Q: The target is 8-oxo-dGTP diphosphatase from unclassified Candidatus Omnitrophota.

Target sequence: MKPHLDVVAGLIKQGDKILISQRKENDTFGLLWEFPGGKIEEGESLEEALKREIKEELGVEIKSKKLIHTFEDETEKLKITVYLLEGEITKGKLQALECNNFAMVSLEKLKEFELAPVDKKILHFLQCNYKATPPEEN

Starting minibinder: MKFTKEELKELKDEMLDGDNSPSELKEFVKKEVEKILEAPSAEEIYEKLIDLIEELQMYYSSKRLRQVKELIKKKYEESKQ

Modelled complex:
């Protein structure tokens, strides 16, 4: 049986803007952008994991809200579940502590960023199912 | 490729320990590393260790994974000297 890797990703909002972070160059998909988060540690709730990862990576406190969706994936060696949690920044000033950079951008503008593959799936889901942004003008 | 005792421990036991990873995942990674280290060439060991790290990094990053990736690269370059 393949072991399970459980990951939390944050849809972290401030107004109509969404927080994304840029991977460090020596990570896989280095310099590509992602919804911030990380691996869930033993004994952590989804909320605890997201709060820890956001504070470690970006230096801010958040209030977690609802689980929006789960994404399943599988490699030859691993089964993966990505839990997308909604959150809001409650305290602190954003800092790039464990990432290359960060940005606060509207959902519409996210398509202009080079996202990692998993995060492209998250964006697609949000564009189809999440009403945080006005309809696109083209 | 030659690893010190401490480097072998980092590869097999501690790559995920700093994150308090579930024991099922830790045991899998340990066994995979042990199997990879039995490969007949430095190139095969390098490629498979990097593949393992990069598979994890597809879904999350950590300081420890980055440190281990750099260690593997360093040891491979040393093996070519």
């Amino acid at each position: 049986m393949k072991p399970h890797l459980d990951v939390v990703a944050g849809l972290i909002k401030q107004g109509d803007k969404i927080l994304i972070s840029q991977r460090k160059e020596n990570d896989t998909f280095g310099l590509l952008w992602e919804f911030p988060g990380g691996k869930i540690e033993e004994g952590e709730s989804l909320e605890e994991a997201l709060k820890r990862e956001i504070k470690e990576e970006l230096g801010v406190e958040i209030k977690s809200k609802k689980l929006i969706h789960t994404f399943e994936d599988e490699t030859e060696k691993l089964k993966i579940t990505v839990y997308l949690l909604e959150g809001e920044i409650t305290k602190g000033k954003l800092q790039a502590l464990e990432c290359n950079n960060f940005a606060m951008v509207s959902l519409e503008k996210l398509k202009e960023f080079e996202l990692a593959p998993v995060d492209k799936k998250i964006l697609h889901f949000l564009q189809c199912n999440y009403k945080a942004t006005p309809p696109e003008e083209n | 490729m030659k690893f010190t005792k401490e480097e072998l421990k980092e590869l097999k036991d501690e790559m995920l320990d700093g994150d308090n990873s579930p024991s099922e995942l830790k045991e899998f990674v340990k066994k995979e590393v042990e199997k990879i280290l039995e490969a007949p060439s430095a190139e095969e060991i390098y490629e498979k260790l990097i593949d393992l790290i990069e598979e994890l990094q597809m879904y999350y990053s950590s300081k420890r994974l980055r440190q281990v990736k750099e260690l593997i690269k360093k040891k491979y370059e040393e093996s070519k000297q």

A: All structures and binding outcomes here are computational estimates, not measurements.

Q: How would you classify the effect of the binder mutations P22A, E32D, L52K and Y60G on affinity?

A: Detrimental, as predicted. Glycine hydrogen-bonds to target K39 through its backbone but loses the ring that lay against target L5, G38 and K39. Binder D32 gains a salt bridge to target K77, while K52 brings a like charge near it. Lost packing and repulsion may both contribute. The start remains the incumbent, on which trials build until something beats it.

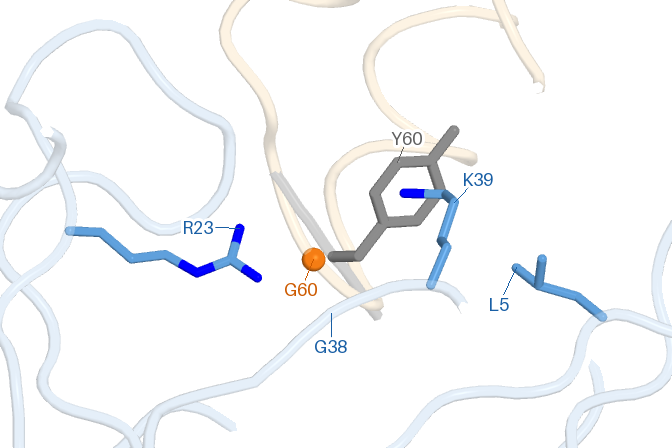
Y60G beside target L5, R23, G38 and K39, with the old side chain gray, the new orange and target residues blue. The close-ups each come from a single predicted structure, whose polar contacts are dashed; the discussion ignores those that don't recur across predictions.

Q: Do F28L and Y60F weaken or strengthen binding?

A: They weaken predicted binding. Binder F60 keeps the tyrosine's partners, whereas L28 trades target K77 for L78, and binder L25 leaves target P3. That suggests trouble around position 28, though neither mutation is isolated.

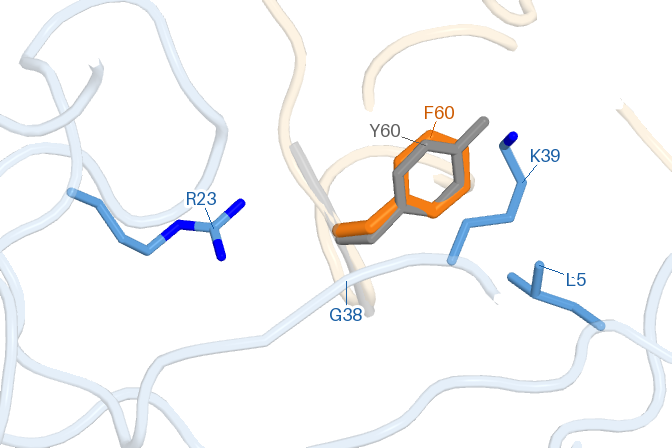
Y60F with target L5, R23, G38 and K39.

Q: Does binding get worse or better with E24D?

A: Most likely neither, the predictions say. Aspartate still rests against target P3 and adds a hydrogen bond to the backbone of H4, without evident benefit. It isn't kept.

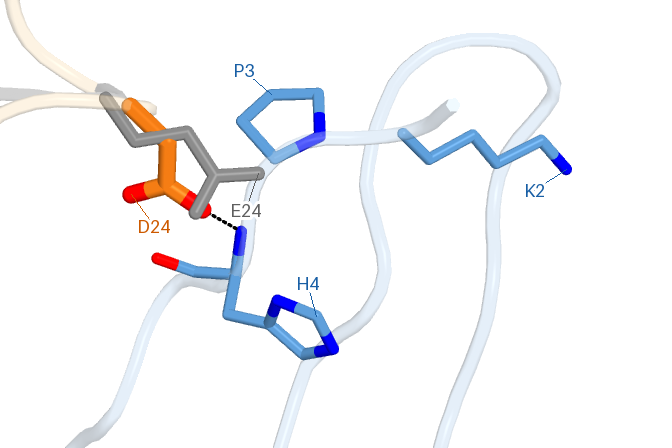
E24D near target K2, P3 and H4.

Q: Does E54D make the binder bind better?

A: Yes, predicted binding goes up. In the binder's third helix, E54 only grazes target T28, whereas D54 hydrogen-bonds to it. The shorter side chain probably places the same charge better for the threonine. This becomes the incumbent.

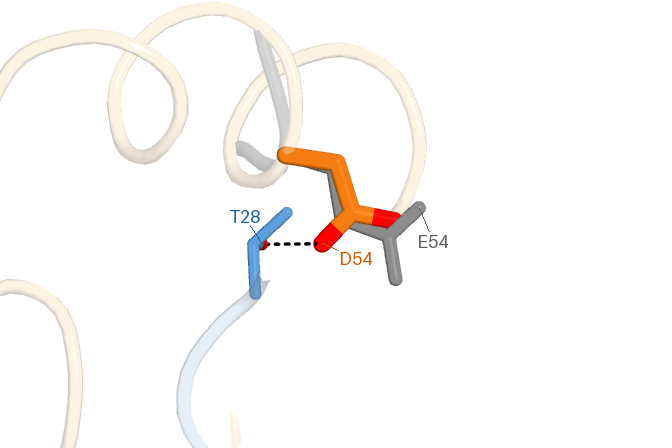
E54D beside target T28.

Q: Is Q57E worth pursuing?

A: Not for binding, which is predicted to be about unchanged. Glutamate keeps the hydrogen bonds to target R23 and T28, but replaces the one to D27 with a close approach of like charges, apparently a tolerable cost.

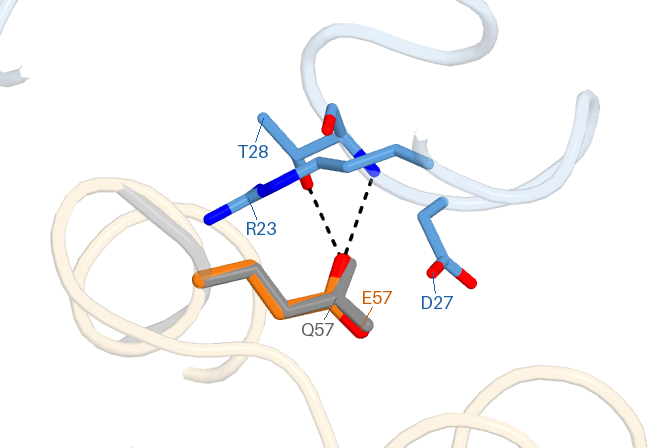
Q57E with target R23, D27 and T28.

Q: Is Q57T likely to hurt the interaction?

A: No, the modelled interaction stays about the same. Threonine gives up target D27 but retains a hydrogen bond to T28 and the backbone bond to R23, suggesting that glutamine's other contacts are dispensable.

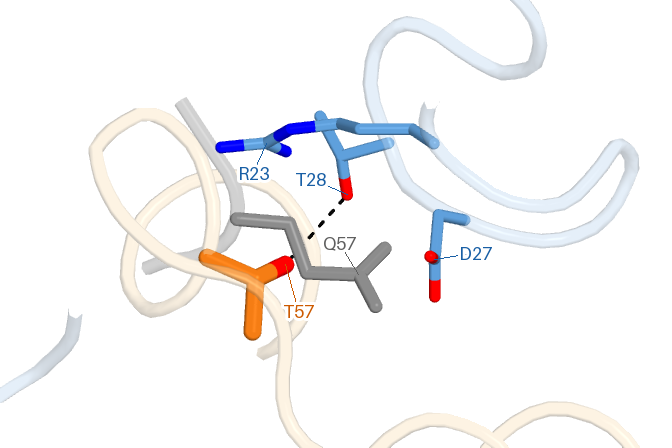
Q57T with target R23, D27 and T28.

Q: Are K69R and E70S together enhancing, neutral or detrimental?

A: Neutral for predicted affinity. In the binder's fourth helix, R69 keeps the hydrogen bond to target T28 but loses the one to N26's backbone. Binder S70 bonds to N26 as glutamate did, so much of this polar patch survives.

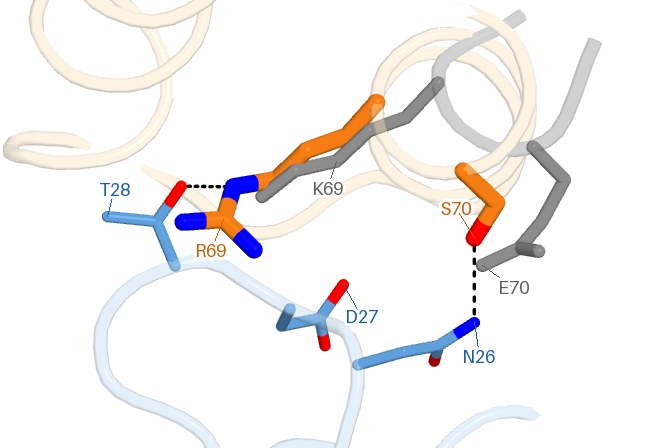
K69R and E70S near target N26, D27 and T28.

Q: Do E32Q and D54F weaken or strengthen binding?

A: They weaken it, by prediction. Binder F54 lies against target T28 but cannot supply aspartate's hydrogen bond, while position 32 only skims target K77 either way. The lost bond is a plausible cause, though binder F28 and E55 also lose their packing against target L78.

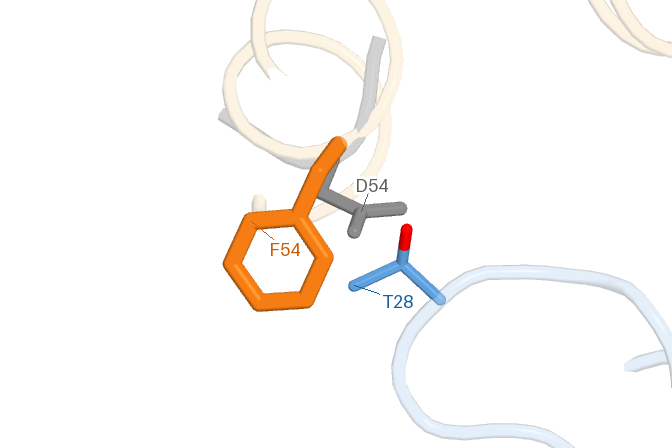
D54F beside target T28.

Q: Is binding worse or better with E55L?

A: Probably neither, as modelled. Leucine retains packing against target T75 and L78 while shedding glutamate's hydrogen bonds and its salt bridge to K77. Binder E32 now pairs with that lysine, which may compensate.

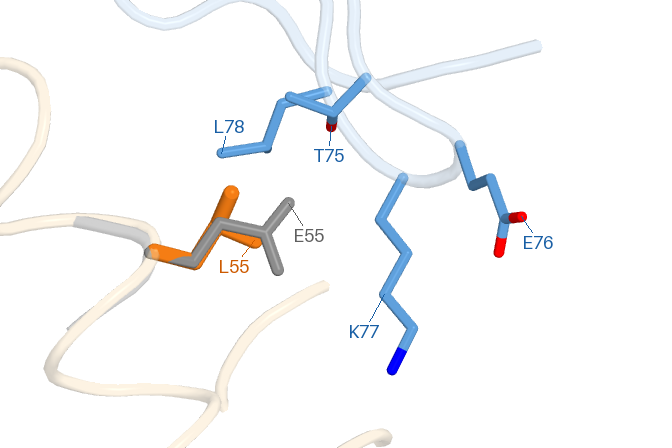
E55L with target T75, E76, K77 and L78.

Q: Do D17E, L25G, F28L and S61A improve binding?

A: No, predicted binding is worse, and the binder shifts position. Its residue 17 trades a salt bridge with target K39 for contact with H4, and residues 25 and 28 lose their grip on target P3. Binder A61 settles against target R23 and D27, but binder N20 and S21 lose their hydrogen bonds. No single cause stands out.

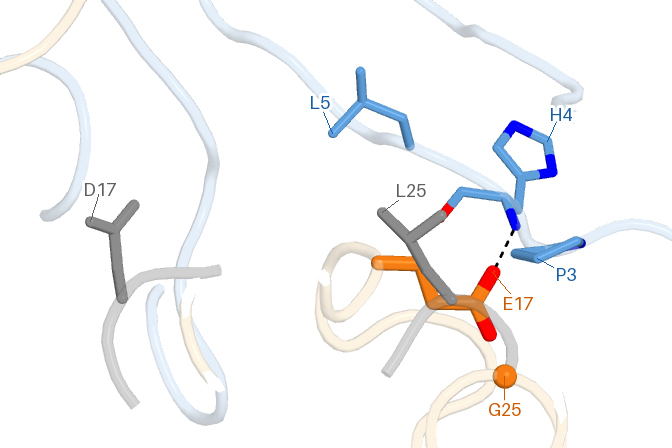
D17E and L25G near target P3, H4 and L5, with the old binder laid onto the new pose.

Q: Is the variant with L25D and Q57W worth pursuing?

A: No, it is predicted to bind far worse. Tryptophan covers target D27 and T28 without glutamine's hydrogen bonds to them. Binder D25 puts a charge against the nonpolar ring of target P3. Either mismatch could be costly.

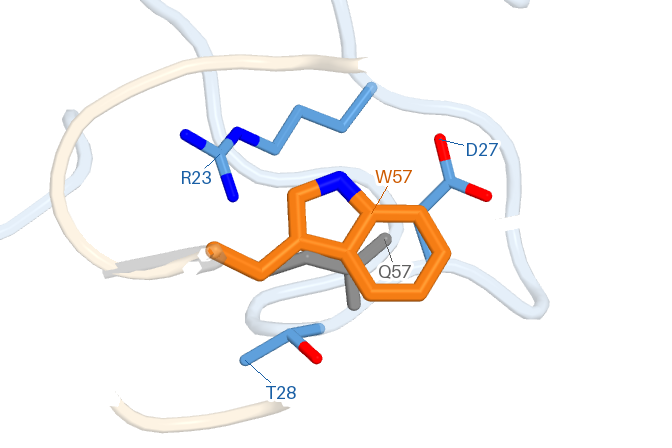
Q57W with target R23, D27 and T28.

Q: Are P22W and R66K likely to hurt?

A: Yes, predicted binding falls sharply. Lysine exchanges arginine's salt bridge to target D27 for one to E98. The bulky W22 hardly reaches the target, and nearby binder D17 and S21 lose their bonds to target K39. A disturbed binder loop, the switched bridge or both may be responsible.

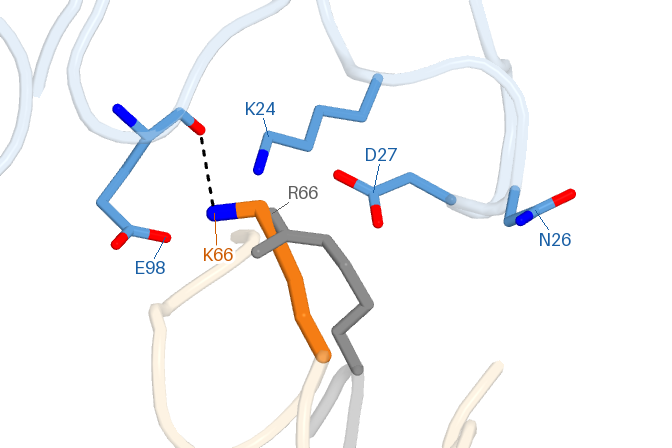
R66K among target K24, N26, D27 and E98.

Q: How would you classify L25Y with Q57H?

A: Detrimental to computed affinity. Histidine keeps a hydrogen bond to target T28 but loses those to its backbone and to D27, losses tolerated with Q57T. Suspicion therefore leans toward binder Y25, which brushes several target residues without leucine's snug fit against P3.

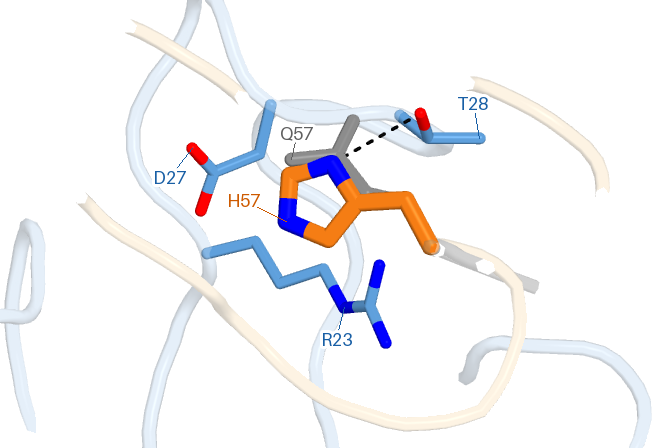
Q57H with target R23, D27 and T28.

Q: Do E70Y and K73R weaken or strengthen binding?

A: Neither; predicted binding is steady. Tyrosine drops the hydrogen bond to target N26, and binder residue 73 stays at the fringe. That bond seems to matter little.

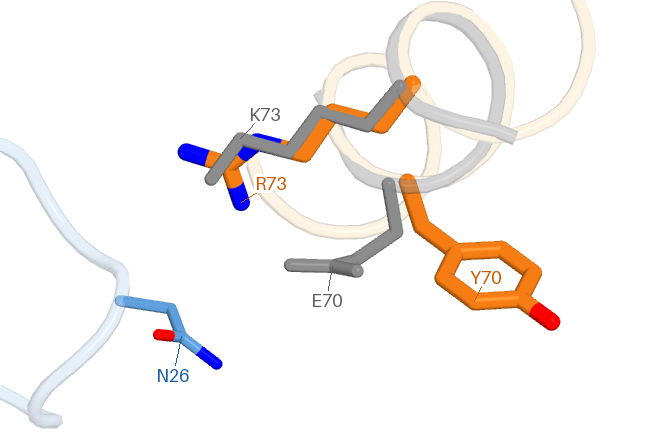
E70Y and K73R near target N26.

Q: Does binding get worse or better with S23K, L25V, E55W and Y60A?

A: Much worse, the predictions say. Alanine keeps target K39 but no longer reaches L5 or G38. Tryptophan forfeits polar bonds to target T75 and K77 and packing against L78. Valine scarcely reaches target P3, and binder residue 23 stays peripheral. Several packing losses probably add up.

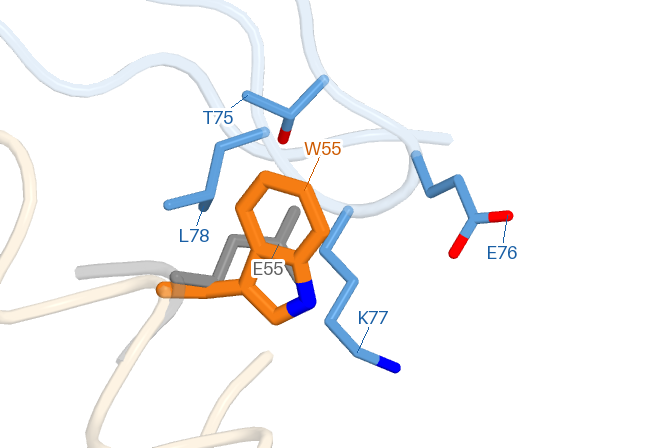
E55W with target T75, E76, K77 and L78.

Q: Do E55M and M58T make it bind better?

A: Yes, computed binding goes up, and both join D54 in the incumbent. Methionine lies against target T75 and L78 while binder E32 takes over the salt bridge to target K77. Threonine preserves contact with target F29. E55L makes a similar exchange without a gain, so the contacts don't explain the improvement.

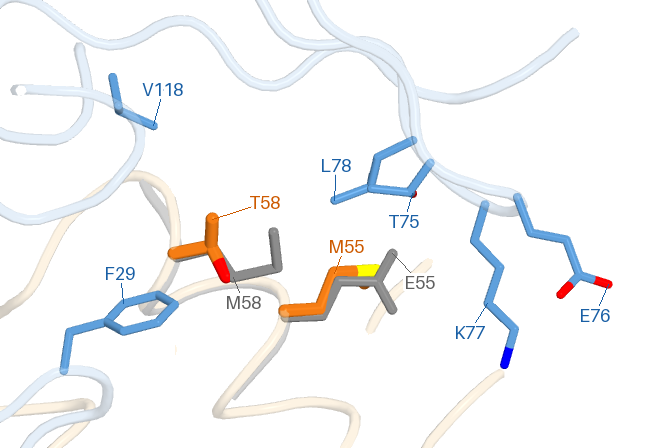
E55M and M58T with target F29, T75, E76, K77, L78 and V118.

Q: Is combining N20A, S21I, Y59F and E70H worth pursuing?

A: No, it is expected to bind worse. Binder residues 20 and 21 let go of target K39, E41 and E42, and histidine loses target N26. Phenylalanine stays against target I80 and V118 but lacks the hydroxyl that bonded to D73. These polar losses may share the blame.

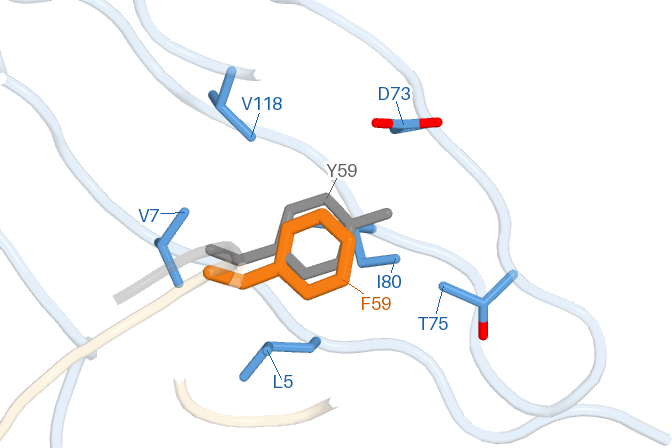
Y59F among target L5, V7, D73, T75, I80 and V118.

Q: Are E24N and Q57R likely to hurt the interaction?

A: Yes, severely, as modelled. Arginine forms a salt bridge to target D27 but abandons T28. Meanwhile binder R66 loses its own bridge to D27, and binder K69 its bond to T28. Since binder residue 24 makes little contact either way, disruption of this network is the likelier cause.

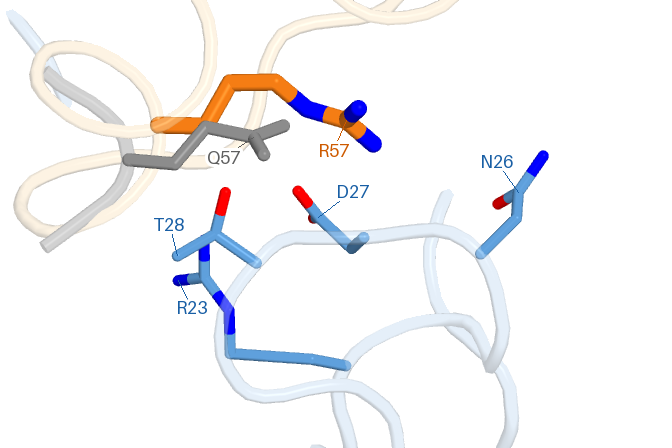
Q57R with target R23, N26, D27 and T28.

Q: Are G18A, D19V, Y60F and S61L enhancing, neutral or detrimental?

A: Enhancing for predicted affinity, and all four enter the incumbent. Leucine rests against target R23 and D27, which serine only skimmed, while phenylalanine keeps target L5, G38 and K39. Binder A18 and V19 make no lasting contact, but nearby S21 gains hydrogen bonds to target K39, E41 and E42 as binder D17 loses its salt bridge. Added packing and a resettled loop may both help.

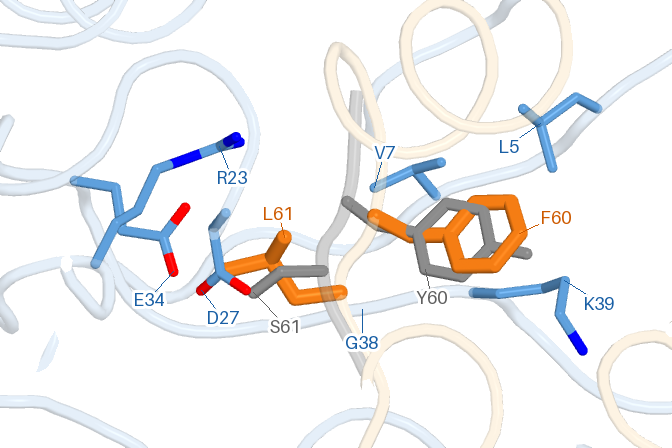
Y60F and S61L with target L5, V7, R23, D27, E34, G38 and K39.

Q: Which design is best overall?

A: This incumbent, carrying G18A, D19V, E54D, E55M, M58T, Y60F and S61L. It is predicted to bind far better than the start, with a confidently modelled interface.

Final sequence: MKFTKEELKELKDEMLDAVNSPSELKEFVKKEVEKILEAPSAEEIYEKLIDLIDMLQTYFLSKRLRQVKELIKKKYEESKQ

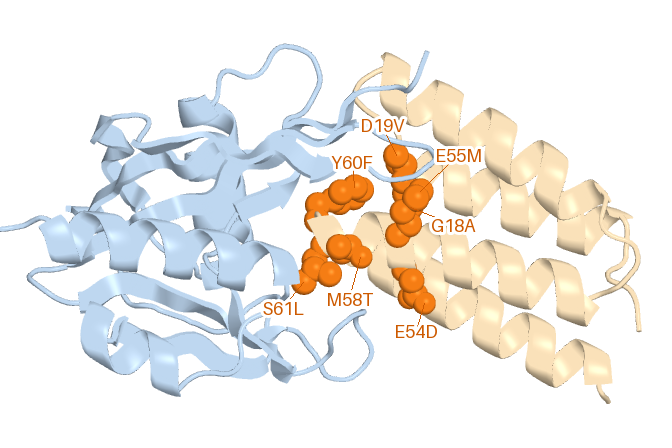
The final complex, with the target pale blue, the binder pale orange and side chains that differ from the start as orange spheres.

Q: What does this target want from a binder?

A: The predictions favor aromatic rings at binder positions 59 and 60. Y59 lies among target L5, I80 and V118 and bonds to D73, while F60 covers target L5, G38 and K39. Around them, binder F28 and M55 meet target L78, binder T58 meets target F29, and binder L61 meets target R23.

They also favor hydrogen bonds to target T28, from aspartate at 54, the only gain traced to a single mutation, and from glutamine, glutamate or threonine at 57. At the edges, binder E32 and R66 pair with target K77 and D27 respectively, and binder S21 bonds to target K39, E41 and E42.

They disfavor designs with glycine or alanine at 60, tryptophan or arginine at 57, phenylalanine at 54, or replacements for binder P22, L25 or F28. Each of those comes with other mutations, so individual blame remains an inference.